# Interface mutations in a minibinder against Arabidopsis LOG2

The target is the cytokinin riboside 5'-monophosphate phosphoribohydrolase LOG2 of Arabidopsis thaliana.

Target sequence: MEETKSRFRRICVFCGSSSGNKTTYHDAALQLAHQLVERNIDLVYGGGSVGLMGLISQAVHDGGRHVLGIIPKSLAPREITGESIGEVITVSTMHQRKAEMGRQADAFIALPGGYGTFEELLEVITWSQLGIHTKPVGLLNVDGFYDSLLTFIDKAVDEGFVSSTARRIIVSAPNAPQLLQLLEEYVPKHDDFVSKMVWDNTTDAFTLEGDSF

Starting binder sequence: SKYTEEDARWQVAEAISELQANGLSLQEAMEELERRYERDIETSSGDQRKIYRLKLVIIRESKRRYREMLS

The predicted pose of the binder on its target:
Amino acid sequence: MEETKSRFRRICVFCGSSSGNKTTYHDAALQLAHQLVERNIDLVYGGGSVGLMGLISQAVHDGGRHVLGIIPKSLAPREITGESIGEVITVSTMHQRKAEMGRQADAFIALPGGYGTFEELLEVITWSQLGIHTKPVGLLNVDGFYDSLLTFIDKAVDEGFVSSTARRIIVSAPNAPQLLQLLEEYVPKHDDFVSKMVWDNTTDAFTLEGDSF
Amino acid sequence: SKYTEEDARWQVAEAISELQANGLSLQEAMEELERRYERDIETSSGDQRKIYRLKLVIIRESKRRYREMLS
């Protein structure tokens, strides 16, 4: 069988609209793109062609994988400067953008970025806590960029605001190959017993895909 | 091509986000959606009712998990 075939069809990447102040951020984005291409993983992201977003989207597209950008109408004129990279889906609201990015992806990776990246990261973590998805969430901790965030989250665990189960929603690694390996190995801690209870209460009104109780 | 549990989960997430943007807390948004889905089940039929029943299950599970978060 040719190369490592990932269980992920598509990964959503959150990252900054700038490239940051170190070449290591640039290099990490390209390494991630090359790893996605080697593993036959498509990209979904928030659209745009600047900063780290432009680097990864262009490199994945140049590598022959599908790139899907999801852009809200309110940002379309500002997000579409110059040629599009890959396919673009326009949605009506920012809420729809984030939901569609989540629906399209099998996993999430945050590269370095600013508040928008942090917002997107924390939202998908919260959706995992609430059972909206069981998809793995990874931090690409380039040159220690996320060290302080991870330390603060660990403090939140120690102080009783975040459970040890919730802490395990996030995996992190210093480089793309290691991070992707951790994401592949991720096992969600989701209670299958609740899904069984749902079937017991609703089976005559609903048929789920792949119902193999 | 078919409507799936995944579609329902992300539609619930979108609805929660919209209510929070209108000023509701996470808990208030989930409680409001539970009430809406209960009503929507009563006033719908066929595939639409099945979808509302699925969303009700999803929001009730989200509420249960939220209570676990409040420890």

All structures and outcomes described here are computed predictions, not measurements.

## Trial 1

Binder tryptophan 10 changes to serine, alanine 21 to tryptophan, leucine 54 to tryptophan and glutamate 61 to asparagine. Trp10 fills a target pocket including Ala99, Arg103 and Ile132; the others meet target His95, Phe206 and Val194, respectively.

Computed binding falls sharply against the template, the best design so far. The binder shifts, and Ser10 retains only target Arg103. Emptying the pocket plausibly contributes.

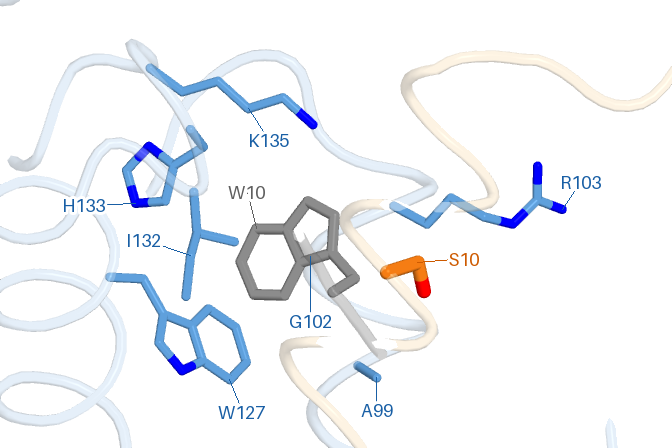
Tryptophan 10 to serine near target Arg103 and Ile132, with the old side chain gray, the new orange and target residues blue. In every panel, a dashed line is a polar contact in that particular model; only those that persist from model to model count as bonds in the text.

## Trial 2

Binder arginine 65, which hydrogen-bonds to the target's Ser128 backbone and lies along Gln129 to Gly131, changes to asparagine.

Computed binding is essentially unchanged. Asn65 bonds to the target's Leu130 backbone instead, which may compensate.

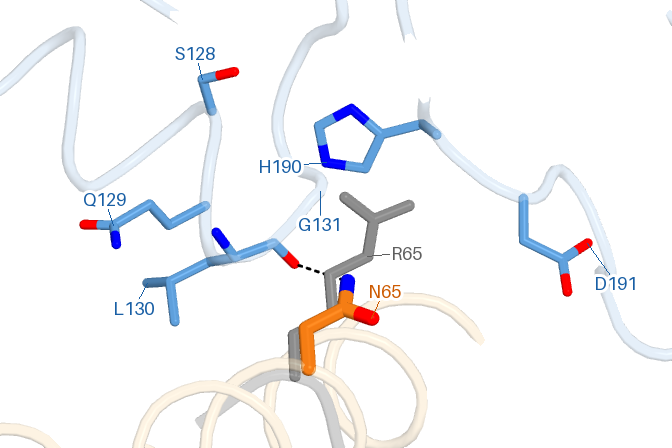
Arginine 65 to asparagine near target Ser128 and Leu130.

## Trial 3

Binder tryptophan 10, in the pocket between target Ala99 and Ile132, changes to phenylalanine.

The variant is predicted to bind better and becomes the template. Phe10 loses target Phe108 but adds Trp127 and Lys135, suggesting that the smaller ring fits better while still burying nonpolar surface.

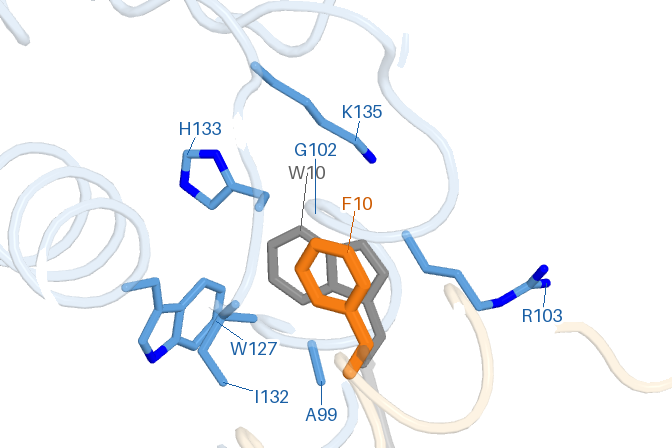
Tryptophan 10 to phenylalanine near target Trp127 and Lys135.

## Trial 4

Binder serine 17 changes to aspartate, serine 45 to glycine and serine 62 to leucine. Ser17 hydrogen-bonds to target Glu123 and Ser62 to the target's Leu130 backbone; Ser45 has no stable partner.

Computed binding goes down. Asp17 pairs with target Lys98 but also approaches Glu123, so repulsion may outweigh the salt bridge. Leu62 also forfeits the backbone bond.

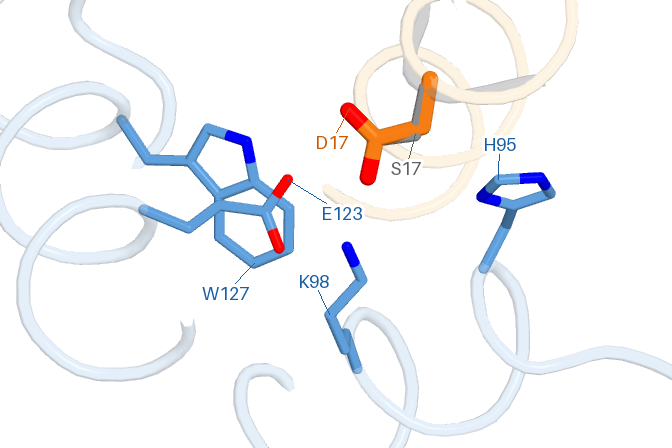
Serine 17 to aspartate near target Lys98 and Glu123.

## Trial 5

Binder glutamate 18 changes to threonine, alanine 21 to serine, arginine 53 to lysine and valine 57 to alanine. Glu18 rests against target His95; the others graze target His95, Thr202 and Met197, respectively.

Predicted binding holds steady. Ser21 hydrogen-bonds to target His95 and Lys53 pairs with target Asp204, perhaps offsetting bonds lost as the binder shifts.

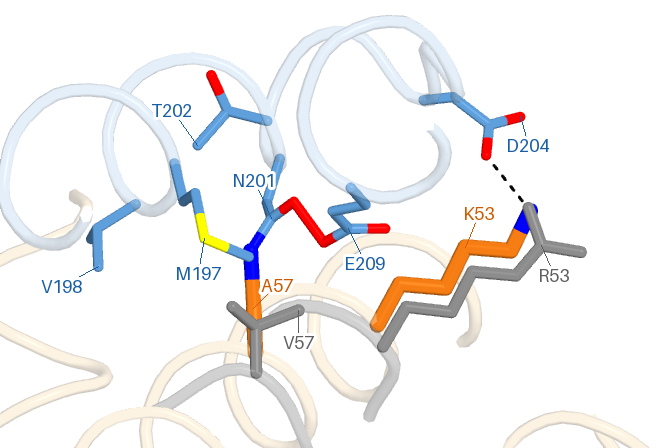
Arginine 53 to lysine and valine 57 to alanine near target Met197 and Asp204.

## Trial 6

Binder glutamate 5 changes to tyrosine, serine 17 to asparagine, arginine 65 to glutamine and tyrosine 66 to phenylalanine. The first two hydrogen-bond to target Ser195 and Glu123, respectively; the others adjoin target Leu130.

The variant is predicted to bind far more weakly. No reliable complex emerges, leaving the cause unresolved.

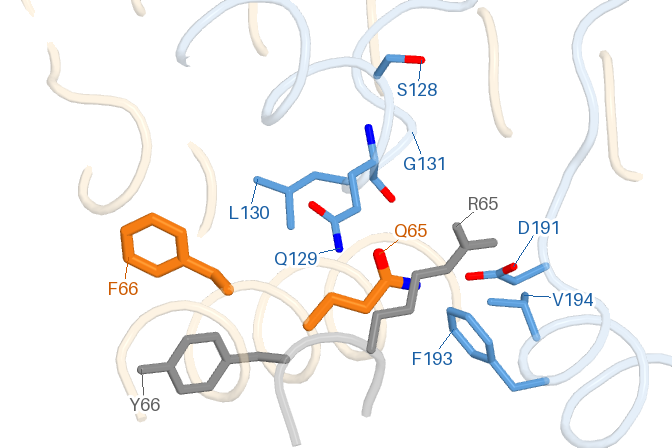
Arginine 65 to glutamine and tyrosine 66 to phenylalanine, with target Leu130 and Gly131.

## Trial 7

Binder arginine 53 changes to lysine, valine 57 to alanine and serine 62 to isoleucine. The first two brush target Thr202 and Met197, while Ser62 bonds to target Leu130.

Computed binding stays level. Lys53 reaches target Trp199 and the Asp204 backbone, and Ile62 leans on target Leu130; losses elsewhere may cancel any gain.

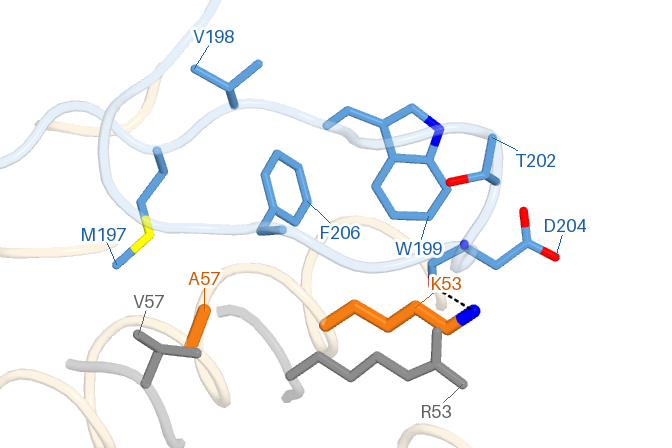
Arginine 53 to lysine and valine 57 to alanine near target Met197 and Trp199.

## Trial 8

Binder glutamate 6 changes to asparagine, arginine 53 to lysine and serine 62 to isoleucine. Glu6 forms a salt bridge with target Lys135; the others adjoin target Thr202 and Leu130.

Computed binding goes up, and all three mutations enter the template. Asn6 hydrogen-bonds to target Lys135 and the Arg103 backbone. Lys53 pairs with target Asp204 while lying against Trp199 and Phe206, and Ile62 spans target Leu130 and Ile132. Comparison with trial 7 implicates Asn6, the retained Val57, or both.

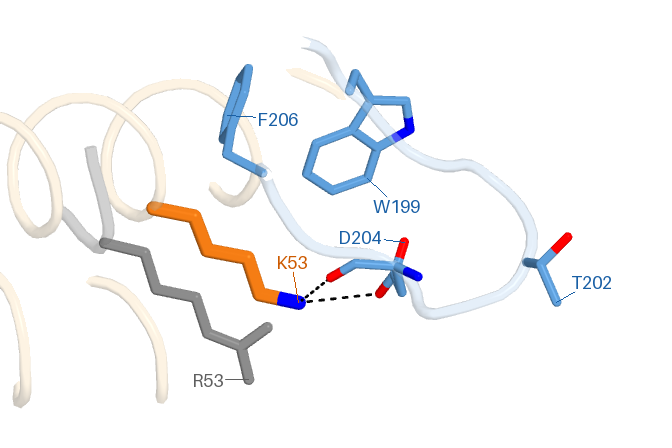
Arginine 53 to lysine near target Trp199, Asp204 and Phe206.

## Trial 9

Binder glutamate 5 changes to phenylalanine, asparagine 6 to serine and arginine 65 to alanine. All three hydrogen-bond to target backbone, at Met197, Arg103 and Asp191 to Phe193, respectively.

Predicted binding drops steeply. None of the replacements keeps these bonds, and new nonpolar contacts from Phe5 apparently cannot compensate.

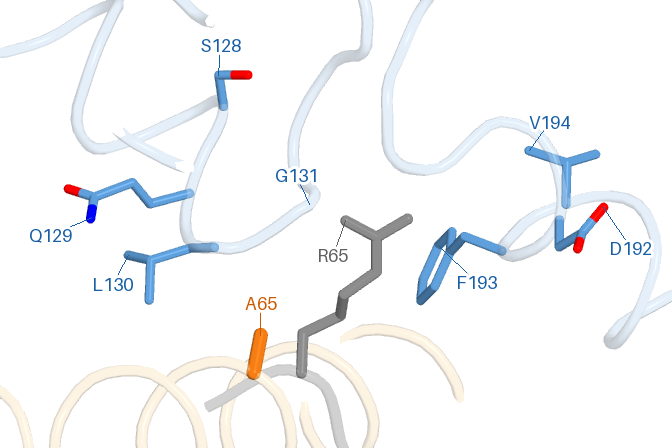
Arginine 65 to alanine near target Leu130 and Asp192.

## Trial 10

Binder glutamate 18 changes to threonine, alanine 21 to serine and valine 57 to alanine. The first two contact target His95, and Val57 meets target Met197.

This design is predicted to bind much worse. Ser21 bonds to target His95, but binder Asn6 loses both hydrogen bonds. These mutations are tolerated within trial 5, so their cost probably depends on context.

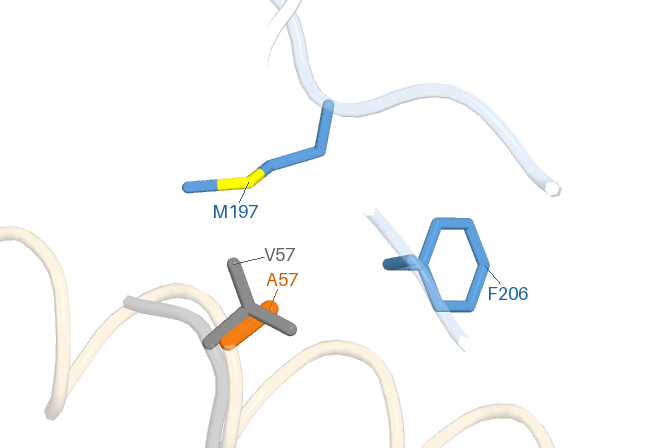
Valine 57 to alanine near target Met197 and Phe206.

## Trial 11

Binder alanine 13 changes to glycine, alanine 21 to serine and asparagine 22 to glutamate. Ala13 touches target Trp127 and Ile132, Ala21 touches target His95, and Asn22 lacks a stable partner.

Computed binding hardly moves. A hydrogen bond from Ser21 to target His95 may balance the packing lost with Ala13's methyl group.

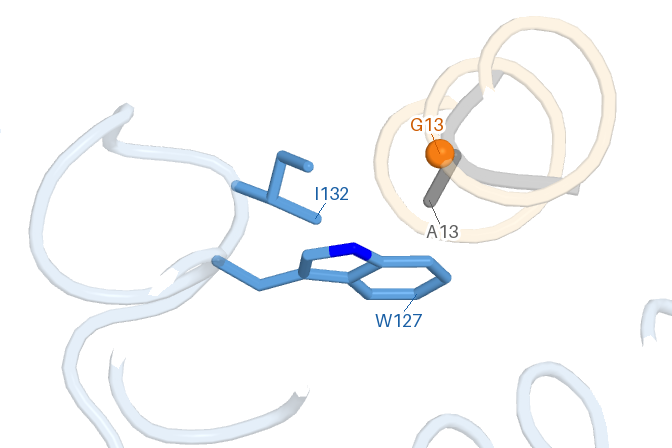
Alanine 13 to glycine near target Trp127 and Ile132.

## Trial 12

Binder phenylalanine 10, seated in the pocket edged by target His133 and Lys135, changes to tyrosine.

Computed binding goes down sharply. Tyr10 loses target His133 and hydrogen-bonds to Lys135, which no longer bonds to binder Asn6. The added hydroxyl seemingly disturbs both the packing and the neighboring polar network.

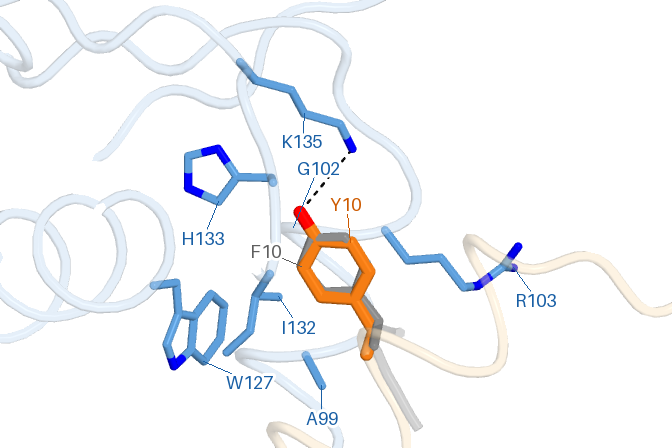
Phenylalanine 10 to tyrosine near target His133 and Lys135.

## Trial 13

Binder alanine 13 changes to glycine, alanine 21 to serine, glutamate 31 to aspartate and valine 57 to alanine. The alanines contact target Trp127, Ile132 and His95, and Val57 meets target Met197; Glu31 makes no lasting contact.

The variant is predicted to bind slightly more weakly. Gly13 and Ser21 only skim the target, so lost packing may go uncompensated.

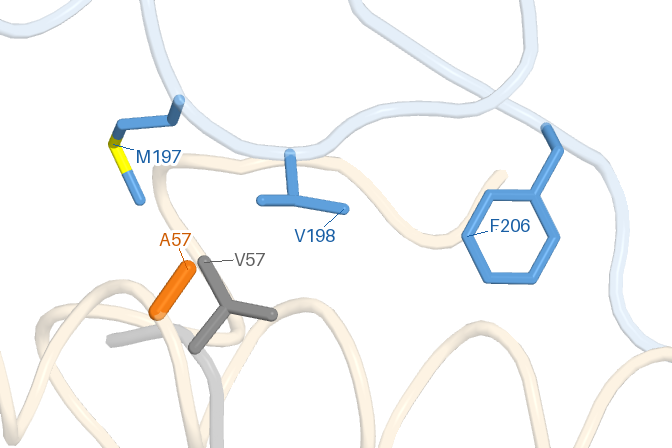
Valine 57 to alanine near target Met197.

## Trial 14

Binder alanine 13 changes to glycine, glutamate 18 to threonine, alanine 21 to serine and glutamate 31 to aspartate. Ala13 meets target Trp127 and Ile132, Glu18 and Ala21 meet target His95, and Glu31 has no stable partner.

Computed binding rises slightly, making this the template. Ser21 both hydrogen-bonds to and rests against target His95, possibly outweighing the looser contacts of Gly13 and Thr18. Unlike in trial 13, Val57 is kept, though no single mutation is isolated.

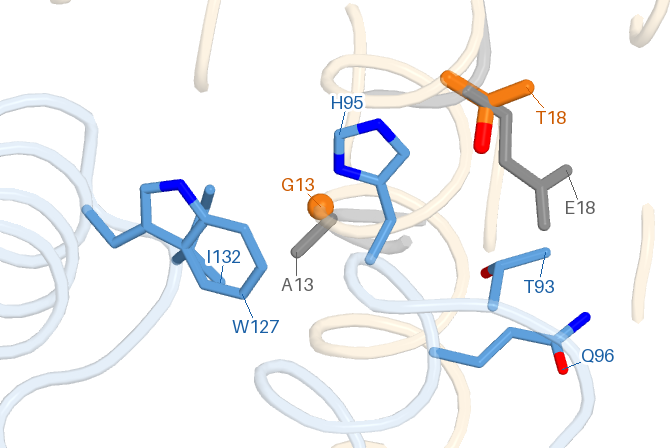
Alanine 13 to glycine and glutamate 18 to threonine near target His95 and Trp127.

## Trial 15

Binder aspartate 7 changes to tryptophan, lysine 53 to tyrosine, leucine 54 to phenylalanine and methionine 69 to asparagine. The first two pair with target Arg103 and Asp204; Leu54 touches target Met197 and Phe206, and Met69 touches target Gln129.

Predicted binding is far weaker. Both salt bridges vanish and the binder shifts, suggesting that aromatic bulk substitutes poorly for matched charges here.

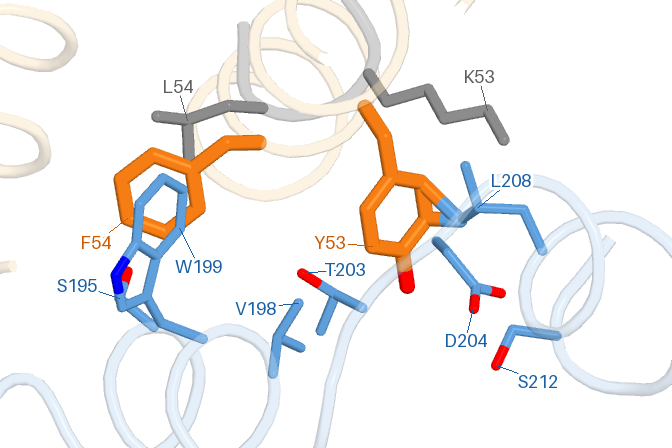
Lysine 53 to tyrosine and leucine 54 to phenylalanine near target Trp199 and Asp204.

## Trial 16

Binder tyrosine 66, which lies against target Leu130, changes to leucine.

The design is predicted to bind worse. Leu66 makes no lasting target contact, probably because it lacks the ring's reach.

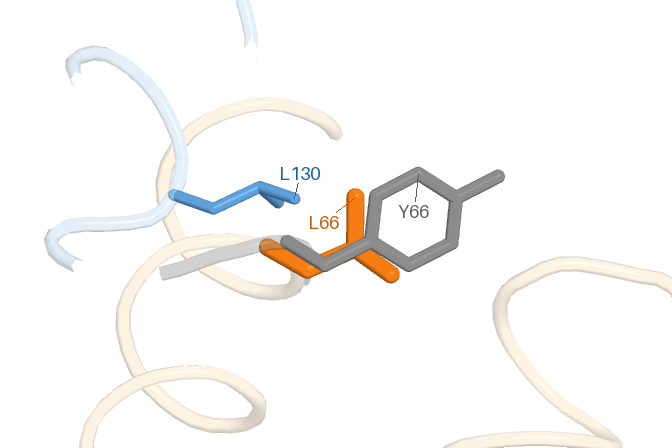
Tyrosine 66 to leucine near target Leu130.

## Trial 17

Binder glutamate 5, asparagine 6 and lysine 50 each change to tyrosine, and glycine 13 to valine. Glu5 bonds to target Met197, Asn6 to target Arg103 and Lys135; Lys50 touches target Trp199 and Phe206, and Gly13 grazes target Trp127.

Computed binding falls greatly. All four replacements add bulk, but without a dependable model of the complex, crowding remains conjecture.

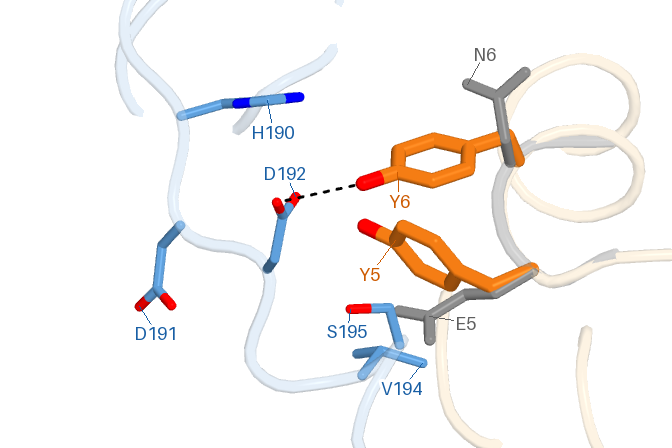
Glutamate 5 and asparagine 6 to tyrosine, with target Asp192 and Val194 and the old binder superposed on the new pose.

## Trial 18

Binder asparagine 6 and serine 17 each change to glutamate, serine 21 to alanine and leucine 70 to valine. Asn6 bonds to target Arg103 and Lys135, both serines touch target His95, and Leu70 lacks a stable partner.

The variant is predicted to bind much more weakly. Glu17 pairs with target Lys98 but nears Glu123, echoing the possible repulsion in trial 4. Hydrogen bonds lost at binder positions 6 and 21 may also matter.

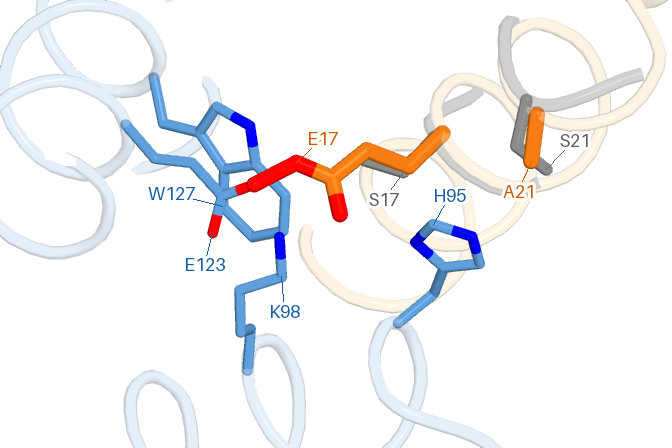
Serine 17 to glutamate and serine 21 to alanine near target His95, Lys98 and Glu123.

## Trial 19

Binder isoleucine 62, which spans target Leu130 and Ile132, changes to valine.

Computed binding is about the same, and the template stands. Val62 keeps only target Leu130, suggesting that the second contact is dispensable.

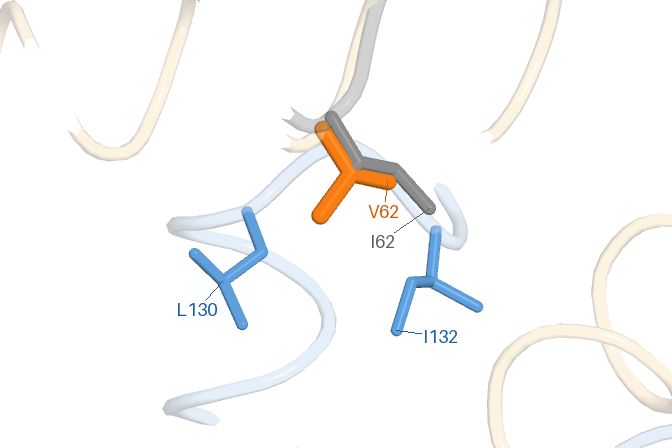
Isoleucine 62 to valine near target Leu130 and Ile132.

## Final design and target preferences

The best design is the template from trial 14, which also carries the mutations of trials 3 and 8. It is predicted to bind far more tightly than the starting binder, with a confidently modelled interface.

Final binder sequence: SKYTENDARFQVGEAISTLQSNGLSLQEAMDELERRYERDIETSSGDQRKIYKLKLVIIREIKRRYREMLS

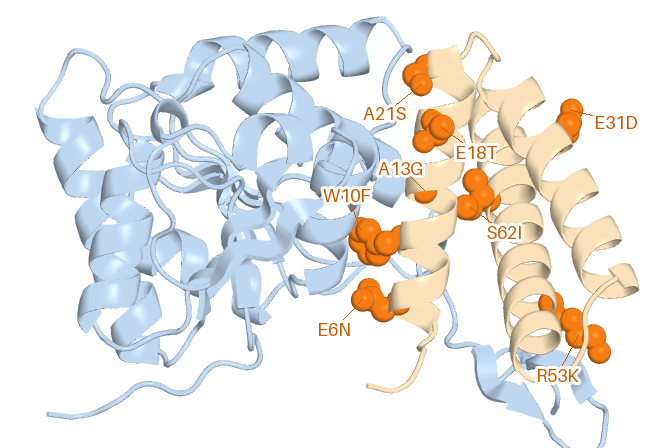
The final complex, with the target pale blue, the binder pale orange and side chains that differ from the start as orange spheres.

On the binder's first helix, the predictions most clearly favor phenylalanine at position 10, over both tryptophan and tyrosine. Combined mutations support polar partners nearby: Asn6 for target Arg103 and Lys135, Asp7 for target Arg103, and small residues at 17 and 21 for target His95.

On the third helix, they favor Tyr66 over leucine and accept isoleucine or valine at 62, both positions facing target Leu130. Less directly, they support Lys53 beside target Asp204, nonpolar Leu54 and Val57 against target Met197, and a hydrogen-bond donor at 65. They disfavor designs that empty the pocket at binder position 10, place an acid at 17, or replace the polar residues at 5, 6, 7 and 53 with aromatics, although these changes are only tested alongside others.